A glutamate on a strand of the Vibrio sulfur relay protein TusB/DsrH is the landmark of this site, with a proline-containing loop and a partly hydrophobic helix nearby. The binder is a nanobody. All structures and binding outcomes here are computed predictions, not measurements.

Target sequence: MLHIIKSVAALDDAMALYSEQDDVLLIEDAVYAANPQHKAFSKVKAPSVFALQSDIEARGMSNRISPSIEVIGYAGFVELTAKQAKSLTWD

Starting nanobody: EVQLVESGGGLVQPGRSLTLSCAASGFTVRDYRMGWYRQAPGKQRELVAAIRDERIYYADSVKGRFTISRDNAKNSIYLQMNSLRPEDTALYYCAARYFYDSIKRYWGQGTQVTVSS

Backbone model:
Amino acid sequence: MLHIIKSVAALDDAMALYSEQDDVLLIEDAVYAANPQHKAFSKVKAPSVFALQSDIEARGMSNRISPSIEVIGYAGFVELTAKQAKSLTWD
Amino acid sequence: EVQLVESGGGLVQPGRSLTLSCAASGFTVRDYRMGWYRQAPGKQRELVAAIRDERIYYADSVKGRFTISRDNAKNSIYLQMNSLRPEDTALYYCAARYFYDSIKRYWGQGTQVTVSS
């Protein structure tokens, strides 16, 4: 399953349903959790966490993303949706 | 052709140290997100350490004991593993991914680390 998370506030609910086969994609304001200095960073320590490049750049965060979070563009986003049979969006 | 070749694994006693090496060819390690992963029997593969640009990440279970480094001149990354514990026993993999184009990771074949009395 692909979990598309749009806000920091939605992380607790999304991660409660996370399983080891799932992928997580942080978009919009959720990308703030990819900064190791953000208090929510502890919530995204999962095996497969991605963040959308365009949302990172829009927020001036390009130099603040943990290497544990894999940054992808829209092509990578499409690959994630093709890889996983189902997706859930959390806002 | 992208290749990653790990070396330096072995059998060691608890409290000892090992250095793992990953030699890369077909790309420049400086330009990629590089990581060390491990997989213990019956467990999922987990990220141990990663490096991108000047930023480094360690899993909580290894922080303070393991050090990732990059040598751009040798096109290699390393994992210095100190104070080894039995729970560090796993097959260790080097992985590489270009930043933005794809979710595809390149993997080495792995090197076994066994920590036992």

Numbering is sequential along each chain, and residues are the binder's unless marked as the target's. Initially, Arg33, Arg97 and Arg105 form salt bridges with that glutamate, target Glu70. Ala50, Arg52, Arg55 and Tyr57 of CDR2 gather around target Pro67, while Ile103 of CDR3 lies against the target's strands and helix.

Trial 1. As for Ala50Trp+Ile51Phe+Phe99Val, the binder is predicted to end up binding far worse. No reliable pose emerges. Ala50 sits against target Pro67, where tryptophan may not fit, though the other changes could contribute. The start remains the working design.

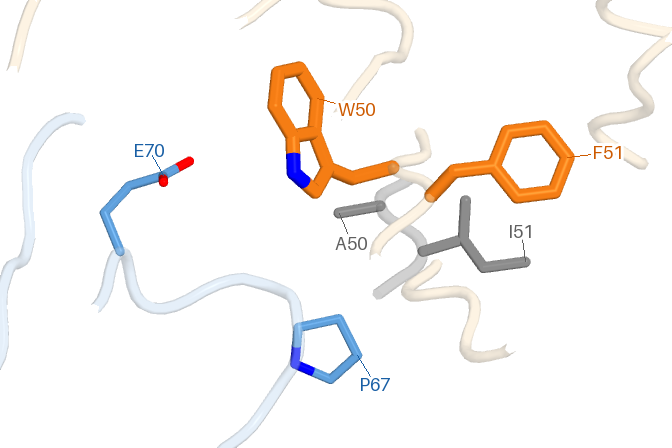
Ala50Trp and Ile51Phe near target Pro67 and Glu70, with old side chains gray, new ones orange and target residues blue. The close-ups each come from a single predicted structure, whose polar contacts are dashed; only those that persist from model to model count as bonds in the text.

Trial 2. What Arg55Gly+Tyr57Trp+Arg105Lys does, basically, is boost predicted binding. Gly55 gives up hydrogen bonds to the backbone of target Asn63 and Ile65, while Lys105 keeps the salt bridge. Trp57 covers target Phe41, Pro67 and Ser68 as tyrosine did, perhaps more fully with its larger ring. This becomes the working design.

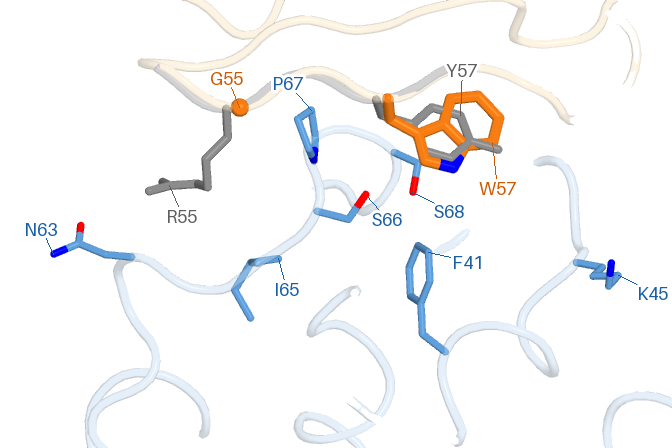
Tyr57Trp and Arg55Gly near target Phe41, Asn63 and Pro67.

Trial 3. In the modelled complex, Gly55Leu+Arg97Lys+Ser102Leu+Lys105Tyr sharply reduces affinity. Both leucines find packing, but hydrogen bonds from position 102 to target Glu79 and from 97 to the backbone of target Val71 disappear, as does the salt bridge from 105. The added packing apparently cannot repay those losses.

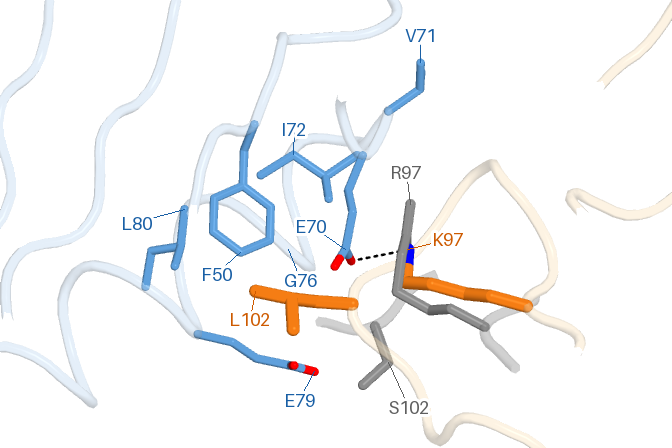
Arg97Lys and Ser102Leu near target Glu70, Val71 and Glu79.

Trial 4. For Arg33His+Arg97Phe+Tyr100His+Ile103Trp, the computed verdict is very detrimental. The binder cannot be placed with confidence. Removing arginines beside target Glu70 could be responsible, as could crowding the Ile103 site with tryptophan.

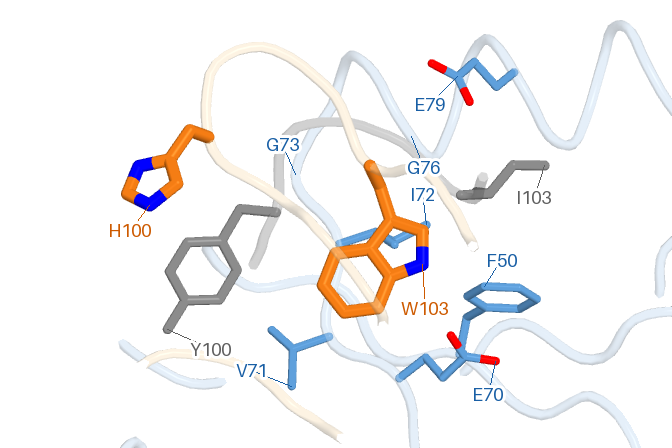
Ile103Trp and Tyr100His laid onto the earlier pose, near target Phe50, Val71 and Glu79.

Trial 5. With Arg30Gly+Gly55Arg+Trp57Tyr+Lys105Glu, predicted binding ends up far worse. Positions 55 and 57 merely revert, so suspicion falls on Glu105, whose charge should repel target Glu70. The salt bridge goes, the pose shifts, and CDR3 loses hydrogen bonds to target Val71, Gly73 and Glu79.

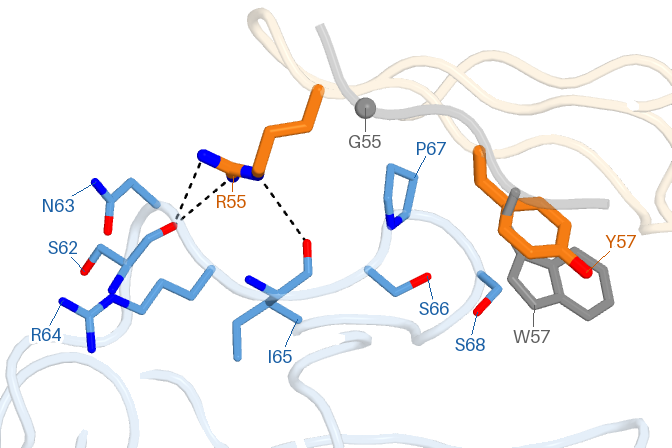
Trp57Tyr and Gly55Arg near target Pro67 and Ser68.

Trial 6. What Arg52His+Gly55Asp+Trp57Tyr+Arg97Thr does is reduce predicted binding. His52 still meets target Pro67, but lacks arginine's hydrogen bonds to the backbone of target Ile65, Ser66 and Ile69, probably for want of reach and donors. Thr97 only grazes target Glu70.

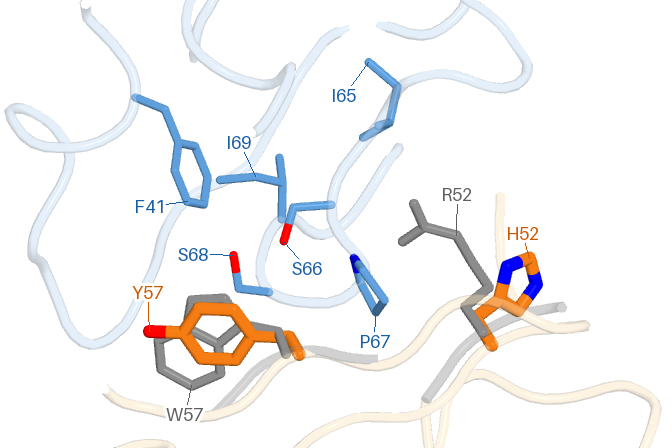
Trp57Tyr and Arg52His near target Phe41 and the Ile65 to Ile69 loop.

Trial 7. For the modelled complex, Arg52His+Gly55Arg+Ser102Thr+Ile103Val is strongly affinity-reducing. There is no dependable pose to inspect. Arg52 is gone again, and the shorter valine may cover target Phe50 and Leu80 less well.

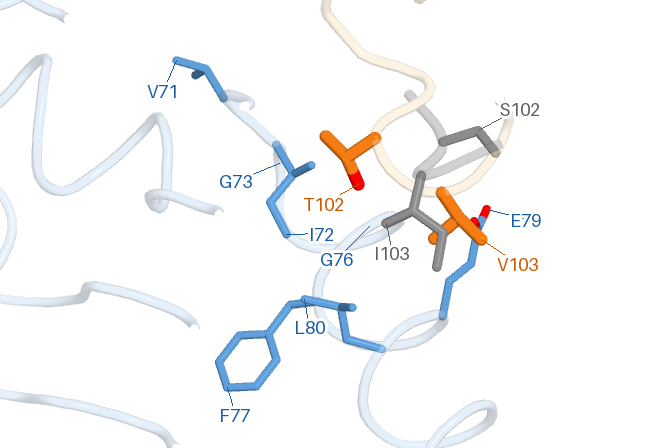
Ile103Val and Ser102Thr laid onto the earlier pose, near target Gly76, Glu79 and Leu80.

Trial 8. The predicted verdict on Arg52Ser+Trp57Tyr+Tyr100Asn+Ile103Thr is heavily detrimental. The pose is again uncertain. Plausibly, serine cannot span the target loop as Arg52 does, and threonine brings a hydroxyl into a hydrophobic patch.

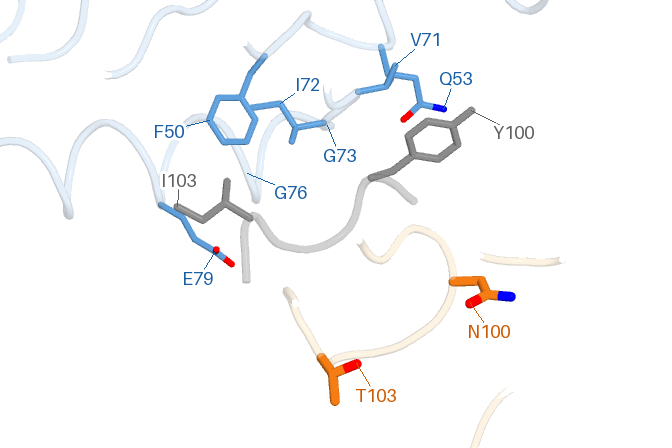
Ile103Thr and Tyr100Asn laid onto the earlier pose, near target Phe50, Gln53 and Val71.

Trial 9. As for Asp53Gly+Tyr98Glu+Phe99Pro+Asp101Leu, the binder is expected to bind better. None of the new residues makes much contact, but Tyr100 gains a backbone-to-backbone hydrogen bond with target Val71. Proline may help shape CDR3, and losing Asp101 may ease repulsion from target Glu79. These changes join those of trial 2 in the working design.

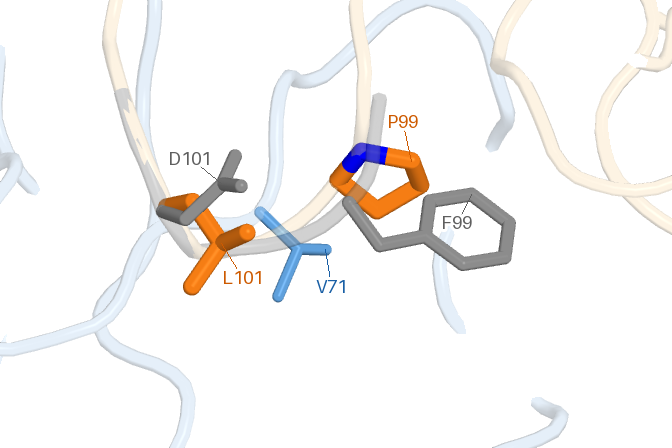
Asp101Leu and Phe99Pro near target Val71.

Trial 10. What Thr28Ala+Arg97Ser+Lys104Glu does, basically, is leave predicted binding about as it was. Ser97 hydrogen-bonds to target Glu70, the salt bridges from 97 and Arg33 vanish, and Glu104 sits near the like-charged target Glu79. New packing of Ile103 against target Ile72 may compensate. The changes are not kept.

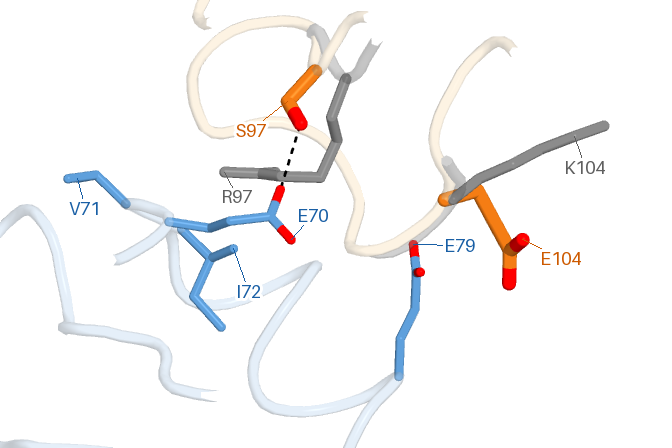
Arg97Ser and Lys104Glu near target Glu70 and Glu79.

Trial 11. In the computed complex, Ala50Trp+Trp57Asn+Tyr100Val+Ile103Thr greatly lowers affinity. No convincing pose survives. Beside target Pro67, this adds bulk at 50 and strips the ring from 57, and it also shrinks the packing side chains of CDR3. Any of these could matter.

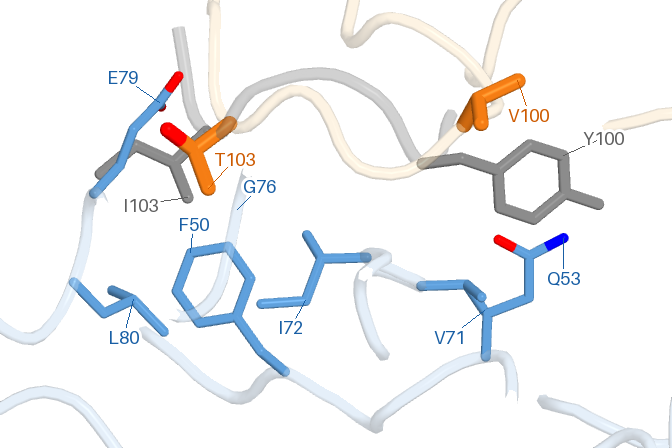
Ile103Thr and Tyr100Val laid onto the earlier pose, near target Phe50, Gln53 and Leu80.

Trial 12. For Ile51Gln+Gly55Leu+Trp57Met+Lys105Asn, the computed verdict is very detrimental. Leu55 adds loop packing, but Met57 misses target Phe41, neutral Asn105 hardly reaches target Glu70, and Arg97 releases the backbone of target Val71. As in trials 3 and 5, losing the positive charge at 105 is a suspect.

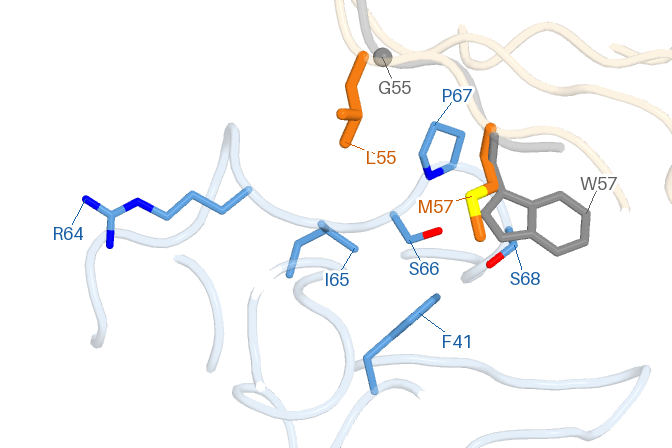
Trp57Met and Gly55Leu near target Phe41, Arg64 and Pro67.

Trial 13. With Arg33Pro+Ile51Tyr+Arg52Asp+Ile56Val, predicted binding ends up much worse. The binder has no trustworthy placement. Both arginines donate hydrogen bonds to the target loop's backbone, which proline and aspartate side chains cannot do, so that grip is probably lost.

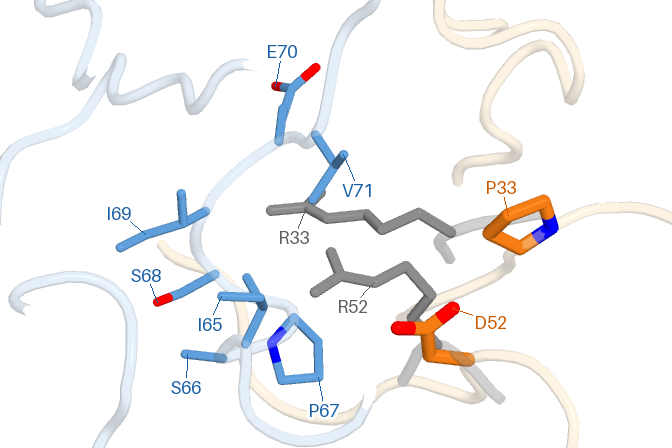
Arg52Asp and Arg33Pro near target Ile65, Pro67 and Glu70.

Trial 14. What Arg52Tyr+Arg97Gly+Ser102Arg does is weaken modelled binding. Arg102 gains a salt bridge with target Glu79, but the losses seem to outweigh it. Tyr52 lacks the loop hydrogen bonds, Gly97 has no lasting contact, Arg33 loses its salt bridge, and Tyr100 lets go of target Gly73.

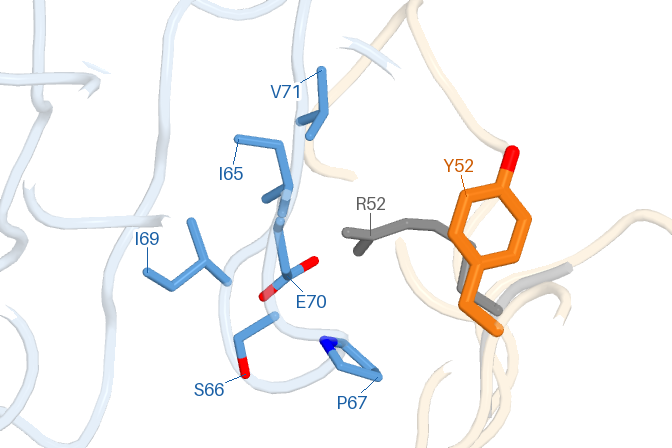
Arg52Tyr near target Ile65, Ser66, Pro67 and Ile69.

Trial 15. For the modelled complex, Gly55Asn+Ile56Arg+Arg97Phe+Tyr100Trp is strongly affinity-reducing. Phe97 rests against target Glu70 without any polar bond, and Arg33 loses its salt bridge. Trp100 drops the backbone pairing with target Val71 and Gly73, suggesting that CDR3 has loosened from the strand.

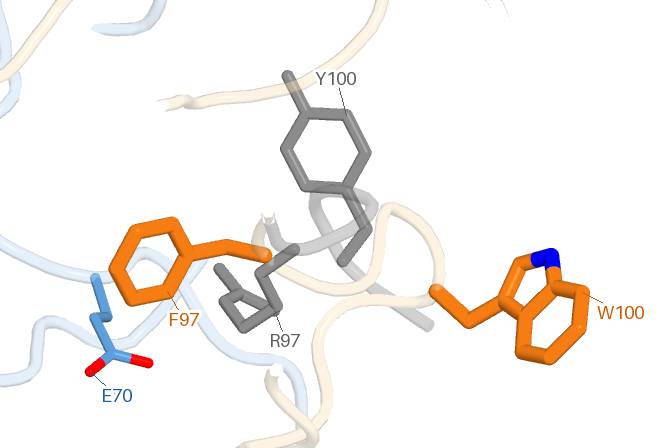
Tyr100Trp and Arg97Phe near target Glu70, with the old binder laid onto the new pose.

Trial 16. The predicted verdict on Arg52Met+Arg97Tyr+Ile103Tyr+Lys105Asn is severely detrimental. With no credible pose, the cause is open: the variant removes the loop-binding arginine, cuts positive charge around target Glu70 and enlarges Ile103 all at once.

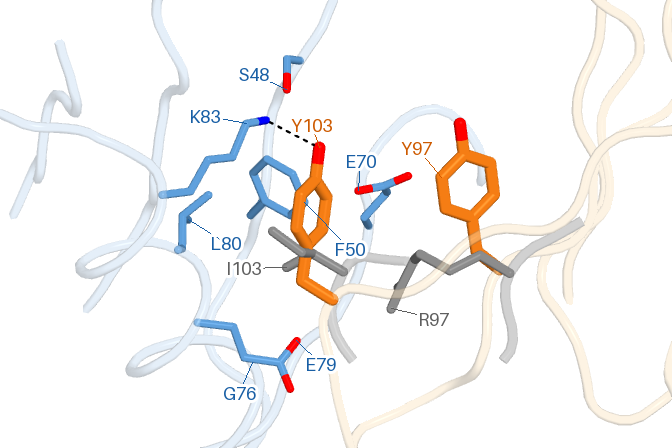
Ile103Tyr and Arg97Tyr near target Phe50, Glu70 and Leu80.

Trial 17. As for Arg30Ser+Arg97Ser+Tyr100Glu+Lys104Glu, the binder is predicted to end up binding better. Ser97 hydrogen-bonds to target Glu70, and Glu100 makes no steady contact. Instead, Glu98 bonds to the backbone of target Val71, while Leu101 pairs with the backbone of target Gly73 and lies against target Gln53, Val71 and Ile72. Trial 10 shares the changes at 97 and 104 without a gain, so Tyr100Glu may drive this rearrangement, though Arg30Ser cannot be excluded. The changes are kept.

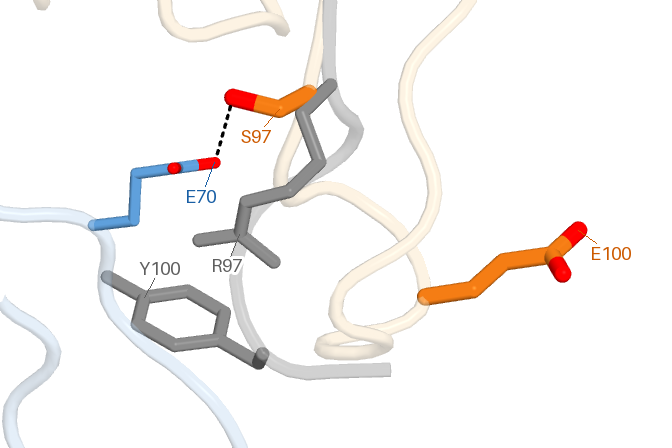
Tyr100Glu and Arg97Ser near target Glu70, with the old binder laid onto the new pose.

The best design combines trials 2, 9 and 17. It has a confidently modelled interface and is predicted to bind far better than the start.

Final nanobody: EVQLVESGGGLVQPGRSLTLSCAASGFTVSDYRMGWYRQAPGKQRELVAAIRGEGIWYADSVKGRFTISRDNAKNSIYLQMNSLRPEDTALYYCAASEPELSIEKYWGQGTQVTVSS

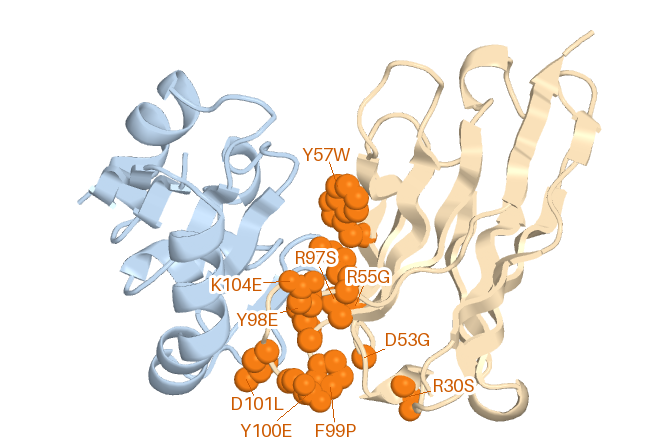
The whole final complex, target pale blue and binder pale orange, with side chains that differ from the start as orange spheres.

So what does this target want? Every trial bundles several changes, so preferences at single positions are inferences. At the target's Pro67 loop, the predictions favor Arg52 to hydrogen-bond the backbone, a small Ala50 and an aromatic ring at 57, with Trp57 plus Gly55 in the best design. Around target Glu70, they favor Arg33 and a positive residue at 105, while 97 can be a small hydrogen-bonding serine.

In CDR3, they favor Ile103 against target Phe50 and Leu80, Ser102 bonding to target Glu79, and hydrogen bonds to the backbone of target Val71 and Gly73, which need not come from position 100. They disfavor variants that replace Arg52 or Ile103, put tryptophan at 50, remove the positive charge at 105, or give up those backbone bonds without a substitute.